Engineer: The target is a DNA-binding, helix-turn-helix domain protein from metagenomes.

Target sequence: MTDEVKITRQRGGNHHPLSVRLFILEHLESVGEDYIASMHRAFKDALDRVALEKGRRRRYHKPRYHSFEVKVNMLAREGLVEFTGREEESDRHQFDNWPVKPLRRYYRLK

Starting minibinder: MEEIVRIMEDFIFEIEFIDDVKELKKKVKKFLKKLKKKGASRKFVRFLAKNLNKKLDAIEKSDDDDDDDDDEVSISGFLYRVIKEYKNQ

Predicted complex (target, then binder):
Amino acid sequence: MTDEVKITRQRGGNHHPLSVRLFILEHLESVGEDYIASMHRAFKDALDRVALEKGRRRRYHKPRYHSFEVKVNMLAREGLVEFTGREEESDRHQFDNWPVKPLRRYYRLK
Amino acid sequence: MEEIVRIMEDFIFEIEFIDDVKELKKKVKKFLKKLKKKGASRKFVRFLAKNLNKKLDAIEKSDDDDDDDDDEVSISGFLYRVIKEYKNQ
């Protein structure tokens, strides 16, 4: 078994039907802009749809959120996607109670 | 004040490609020590430590197929939020 794995192949996966990189680009082309957690949910749903279409008894392995975020960051560094400037905030702006919810930052194709 | 924001922004950039939880934990530990050394209040550093360690634990546990958490585990999203609030106080 060769250990040469192309950069688009995910570790530990056998035949993964969807490239995370290509999905993000196609997804953003379709929806215009999105934040990372929303894209991650859409990717996981797309994997489940492919499994159903192919009649697989098992679901494909899904990347964890953090690994997916790293992929978005890589695309941004490569100049293929960009932060739009749009952020979503919790309405809990307490000075004494710093909000713990992450800022949702939207990305689009560059 | 400016330095604290810059340290947080630099940290986000430093970790943007780090997927390994053990390496993330090491970077977080160094980041918190740097903030303390550069004058961030004890209360602020403790707040960051609590939340960052919680996120590291969540990331570490998110190896299974039904990890459907949203951006609650995002370290960068959290720090961008903290930076925004820090600038607006």

Analyst: Every structure and binding outcome here is computed rather than measured.

Engineer: Would the binder bind better or worse with isoleucine in place of its Gly77 and serine in place of its Arg81?

Analyst: Worse, by prediction. Gly77 makes a backbone hydrogen bond with the target's Leu103, which isoleucine only grazes. Serine loses arginine's bond to the target's Lys101 backbone, and the binder shifts. Added bulk and lost reach may both matter.

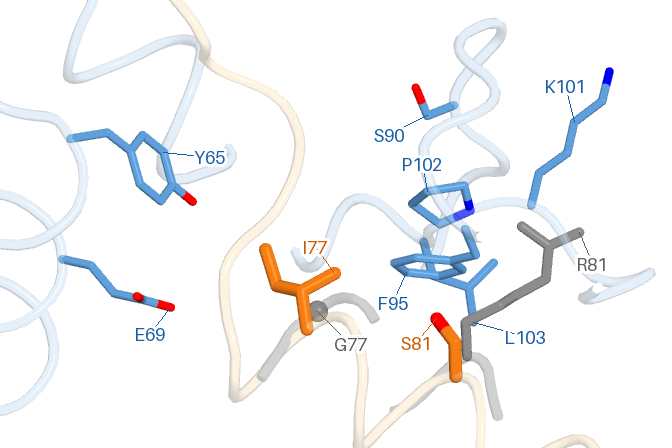
Isoleucine at 77 and serine at 81 near target Lys101 and Leu103, with old side chains gray, new ones orange and target residues blue. Each close-up shows one of several predicted models, with close polar atoms joined by dashes; the text follows the consensus of the predictions, so the two can differ.

Engineer: Do tryptophan in place of Asp19, threonine in place of Ile59 and isoleucine in place of Ser74 make the binder less effective?

Analyst: Yes, far less, the prediction says. Asp19 bonds with the target's Arg64 and Ser67, Ile59 rests against its His66, and Ser74 bonds with its Glu69. The mutant has no reliable placement, so the cause is unclear.

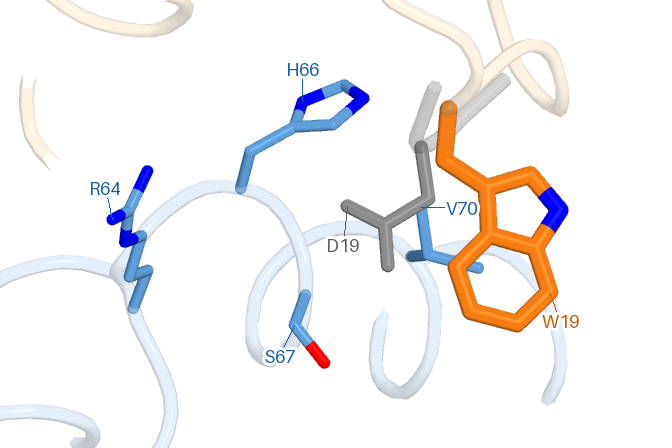
Tryptophan at 19, with target Arg64, His66 and Ser67.

Engineer: Should arginine in place of Glu16, alanine in place of Ile18 and glutamate in place of Arg81 enhance or reduce affinity?

Analyst: A large reduction is expected, with no trustworthy pose. The charge reversals could set arginine against the target's Arg77 and glutamate against its Glu89. Ile18, whose backbone bonds to the target's His66, may also matter.

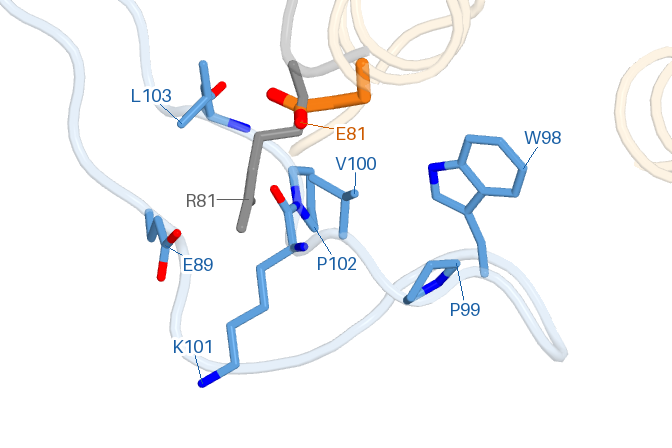
Glutamate at 81, with target Glu89, Lys101 and Leu103.

Engineer: How do leucine in place of Phe17, glutamine in place of Lys54 and threonine in place of Glu85 compare with the running best?

Analyst: This mutant probably outperforms it, and becomes the running best. Leucine keeps phenylalanine's contacts with the target's Asn73, Met74 and Arg77, while position 54 has no lasting contact. Threonine removes a negative charge near the target's Glu89, a plausible benefit, though no mutation is isolated.

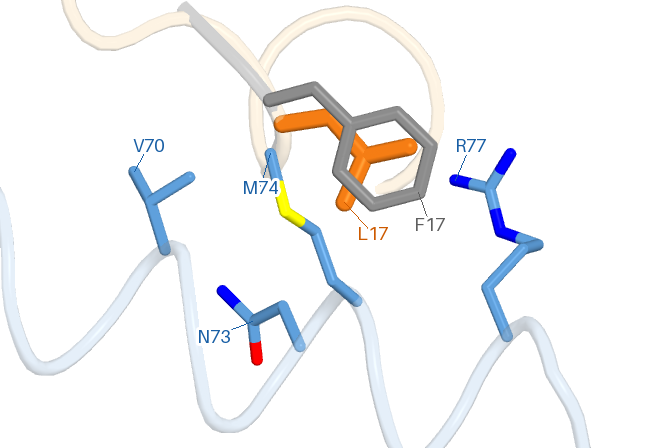
Leucine at 17, with target Asn73, Met74 and Arg77.

Engineer: Are isoleucine in place of Glu16 and proline in place of Asp71 expected to increase affinity?

Analyst: No real change is expected. Salt bridges to the target's Arg77 and Arg104 disappear, but position 16 keeps its backbone bond to the target's Asn73. The binder shifts and gains packing on the target's Phe95, perhaps compensating.

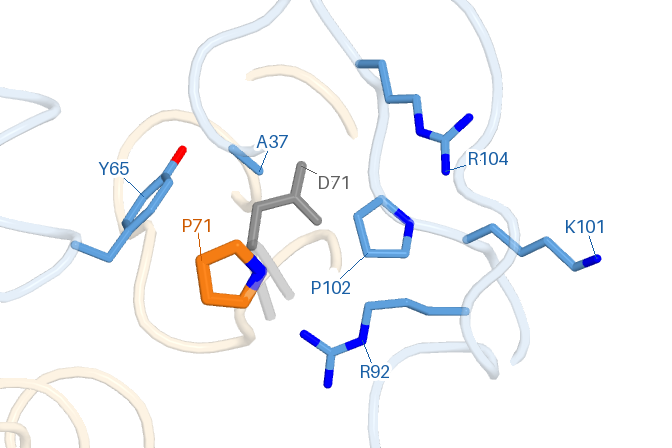
Proline at 71, with target Ala37, Tyr65 and Arg104.

Engineer: With glutamine in place of Gly77 and aspartate in place of Tyr80, is the binder less sticky?

Analyst: Yes, less sticky in the model. Glutamine bonds to the target's Leu103, but the backbone-to-backbone link goes. Aspartate trades tyrosine's packing for a salt bridge with the target's Arg105. The pose shifts again, suggesting position 77 has little room.

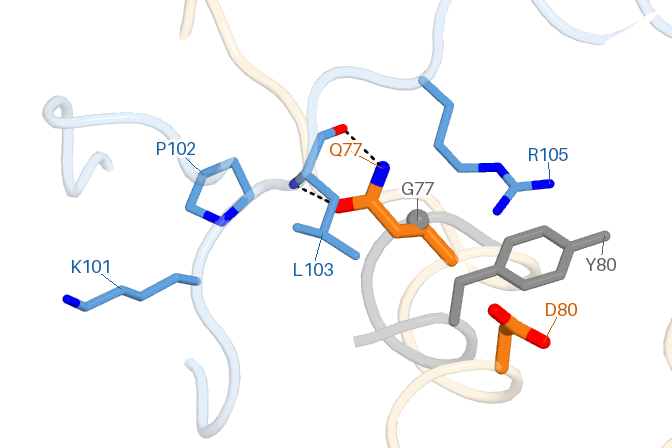
Glutamine at 77 and aspartate at 80, with target Leu103 and Arg105.

Engineer: Is binding better or worse with alanine in place of Glu16 and glutamine in place of Arg81?

Analyst: Better, as predicted, and both mutations carry forward. Alanine gives up the salt bridge to the target's Arg77 but still holds its Asn73. Glutamine keeps the bond to the target's Lys101 backbone, adds one to Glu89, and lies against Val100, Lys101 and Leu103. A neutral amide, able to donate and accept hydrogen bonds, may suit this mixed surface, though the credit could be shared.

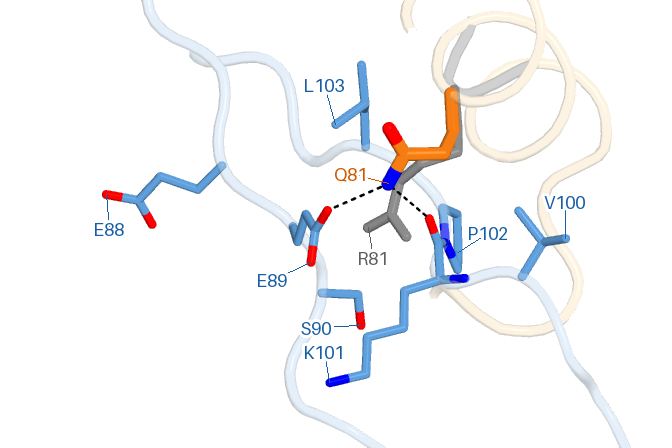
Glutamine at 81, with target Glu89, Val100, Lys101 and Leu103.

Engineer: Do phenylalanine in place of Asp64, isoleucine in place of Asp69 and glutamate in place of Gln81 make it less effective?

Analyst: Yes, weaker binding is predicted. The binder's acidic loop loses hydrogen bonds to the target's Lys62 and Tyr65 backbones. Glutamate loses both of glutamine's hydrogen bonds and sits near the target's Glu89, where repulsion is likely.

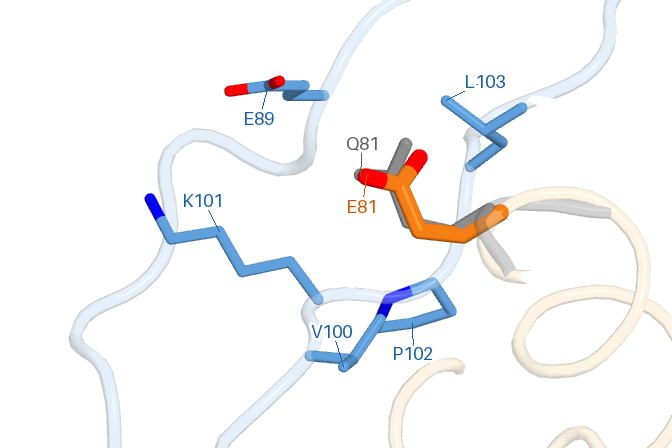
Glutamate at 81, with target Glu89, Val100 and Leu103.

Engineer: Are alanine in place of Ile18 and glutamate in place of Asp64 likely to enhance or reduce affinity?

Analyst: A sharp reduction is expected, with no dependable pose. The original residues bond through their backbones, to the target's His66 and Lys62 respectively, so contacts alone don't explain it. Isoleucine's side chain may help shape its loop.

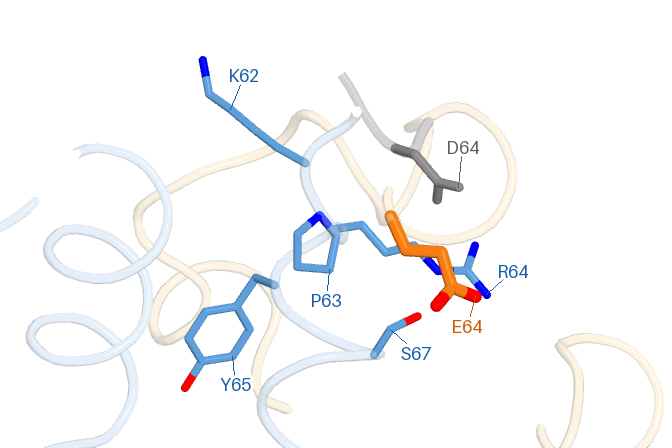
Glutamate at 64, overlaid on the earlier design's pose, with target Lys62 and Arg64.

Engineer: Evaluate aspartate in place of Phe13, serine in place of Asn51 and glutamine in place of Asp63.

Analyst: They probably match the running best. Position 13 stops packing against the target's Arg77 but keeps its backbone bond there. Position 51 has no stable partner, and 63 only brushes the target's Arg64.

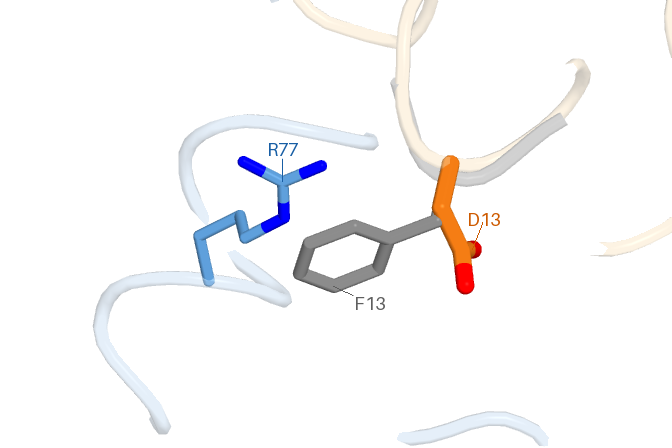
Aspartate at 13, with target Arg77.

Engineer: Should glycine in place of Ala16, threonine in place of Ile18 and tyrosine in place of Leu24 raise affinity?

Analyst: No, a large decrease is expected. Backbone bonds to the target's Asn73 and His66 survive, and tyrosine meets His66 as leucine does. Packing on Asn73 and some acidic-loop contacts go. That hardly explains the size; glycine's flexibility or threonine's polarity might unsettle the fold.

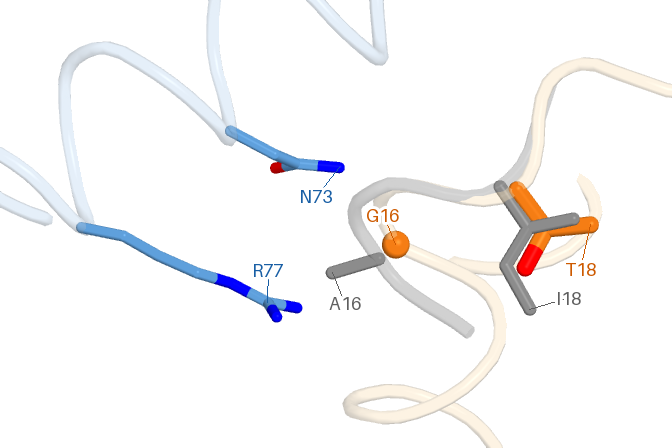
Glycine at 16 and threonine at 18, with target Asn73 and Arg77.

Engineer: With leucine in place of Ala16, leucine in place of Lys55 and valine in place of Ile59, does stickiness fall?

Analyst: Yes, it is predicted to fall. Position 16 keeps its contacts, and Leu55 gains packing on the target's Phe95 and Trp98. But the shorter valine leaves the target's His66 for Arg64, and the binder's Asp67 loses its salt bridges. Extra hydrophobic contact apparently doesn't compensate.

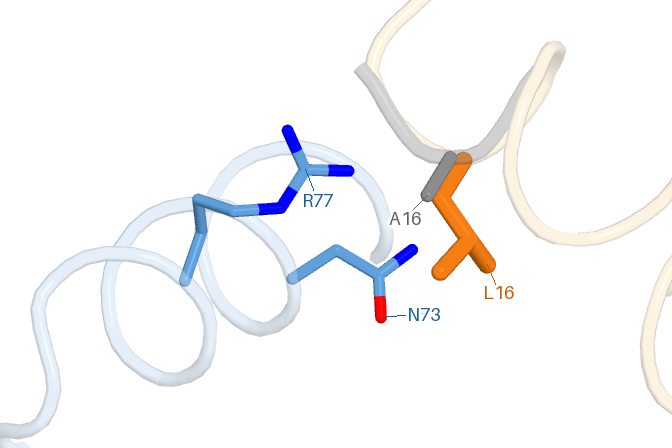
Leucine at 16, with target Asn73 and Arg77.

Engineer: Would it bind better or worse with proline in place of Asp19 and lysine in place of Asp71?

Analyst: Worse, according to the model. Proline, lacking both a carboxylate and a backbone NH, loses Asp19's bonds to the target's Arg64 and Ser67. Lysine cannot pair with the target's Arg104 and settles against its Gln94.

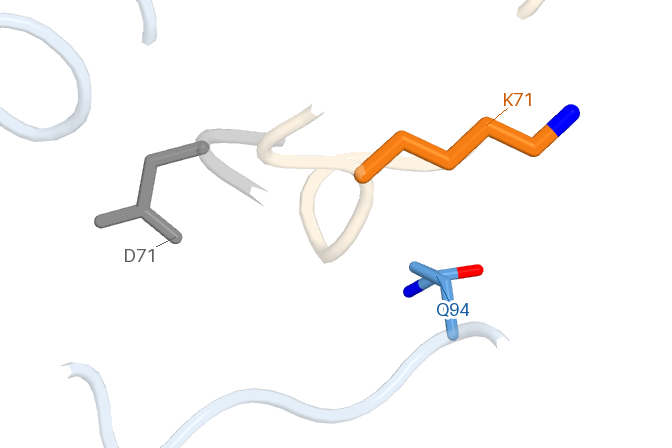
Lysine at 71, with the old binder overlaid on the new pose, and target Gln94.

Engineer: Do alanine in place of Ser62 and threonine in place of Ser76 make it less effective?

Analyst: No, it is predicted to be about equally effective. Position 62 only skims the target's Arg64 either way, and threonine retains a hydroxyl and the hydrogen bond to the target's Glu69.

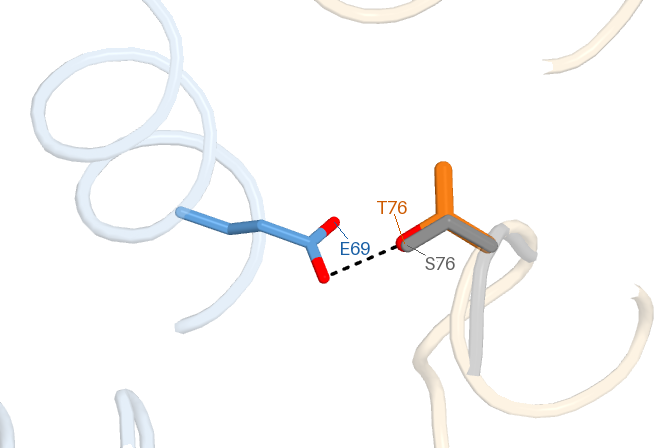
Threonine at 76, with target Glu69.

Engineer: Would phenylalanine in place of Leu24 and lysine in place of Glu72 enhance or reduce affinity?

Analyst: They are expected to reduce it. Phenylalanine still meets the target's His66, though its ring may crowd the binder's fold. Lysine loses glutamate's faint contacts around the target's Arg92, possibly through repulsion, and the binder's Asp67 loses its salt bridges.

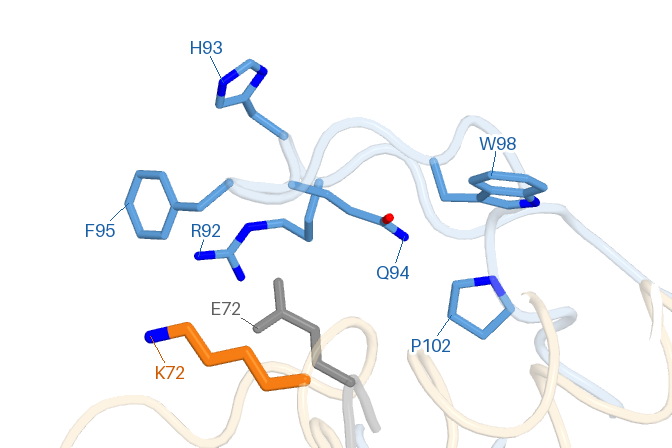
Lysine at 72, with target Arg92, Gln94 and Phe95.

Engineer: How do aspartate in place of Phe13 and aspartate in place of Arg46 compare with the running best?

Analyst: They probably match it. The backbone bond from 13 to the target's Arg77 persists, and 46 has no regular partner. The binder's Asp67 loses its links to the target's Lys44 and Lys62 here too, so those losses alone needn't be costly.

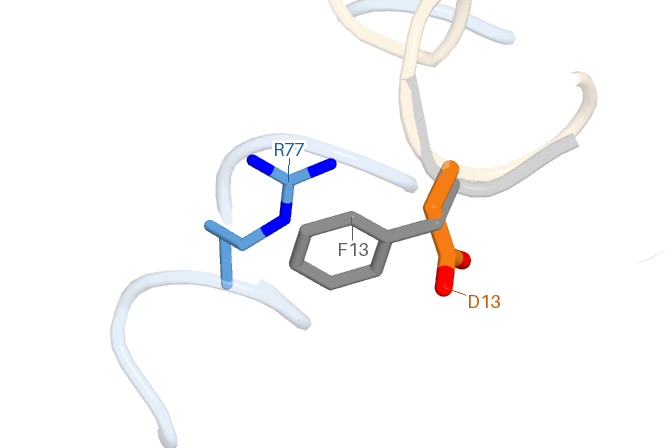
Aspartate at 13, beside target Arg77.

Engineer: Should serine in place of Ile59 and phenylalanine in place of Asp64 increase affinity?

Analyst: No, a steep decrease is expected. Serine loses isoleucine's packing on the target's His66 and its backbone bond to Arg64. Phenylalanine loses the backbone link to the target's Lys62. Removing neighboring anchors together may loosen this stretch.

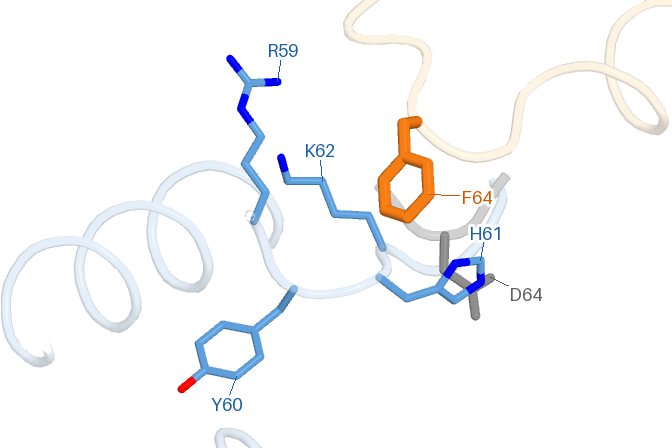
Phenylalanine at 64, with the old binder overlaid on the new pose, and target His61 and Lys62.

Engineer: With leucine in place of Ile59, proline in place of Asp70 and alanine in place of Asp71, is it less sticky?

Analyst: Yes, less sticky by prediction. Leucine preserves isoleucine's contacts, but removing the aspartates breaks salt bridges to the target's Arg41, Arg92 and Arg104. Proline's packing on the target's Ala37 and Tyr65 seems a poor exchange.

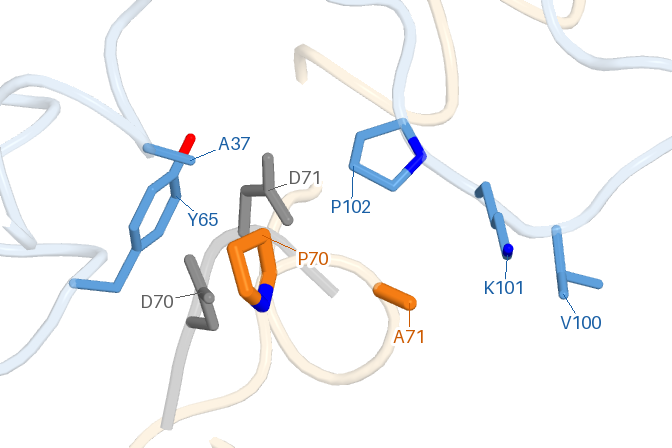
Proline at 70 and alanine at 71, with the old binder overlaid on the new pose, and target Ala37 and Tyr65.

Engineer: Which design is best overall?

Analyst: The one with Ala16, Leu17, Gln54, Gln81 and Thr85, predicted to bind far better than the start, with a confidently modelled interface.

Its sequence: MEEIVRIMEDFIFEIALIDDVKELKKKVKKFLKKLKKKGASRKFVRFLAKNLNQKLDAIEKSDDDDDDDDDEVSISGFLYQVIKTYKNQ

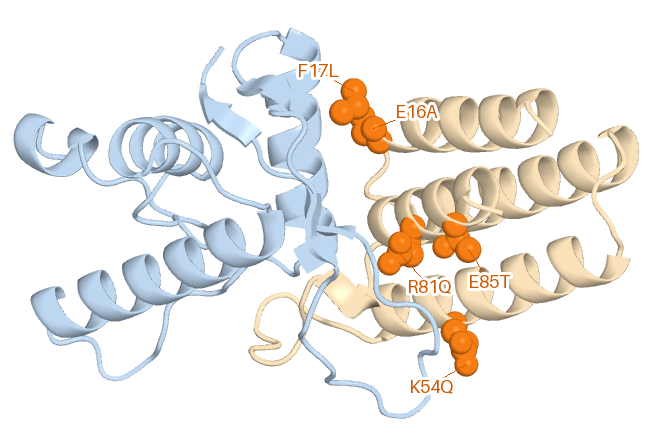
The whole final complex, with the target pale blue, the binder pale orange and side chains that differ from the start as orange spheres.

Engineer: What does this target want from a binder?

Analyst: The predictions favor leucine at binder position 17 against the target's Met74, aspartate at 19 for its Arg64 and Ser67, and isoleucine at 59 against its His66. They favor keeping Ile18 and Leu24, and an acidic loop from 64 to 72 facing the target's lysines and arginines. In the binder's last helix, they favor hydroxyls at 74 and 76 for the target's Glu69, glycine at 77 and tyrosine at 80 beside its Leu103, and glutamine at 81 between its Glu89 and Lys101 backbone. Positions 13 and 16 make backbone bonds and allow some variety.

They disfavor bulk at 77, negative charge near the target's Glu89, small residues at 18 or 59, and lysine or multiple hydrophobic replacements in the acidic loop. Because the mutations come in groups, each single-position preference remains an inference.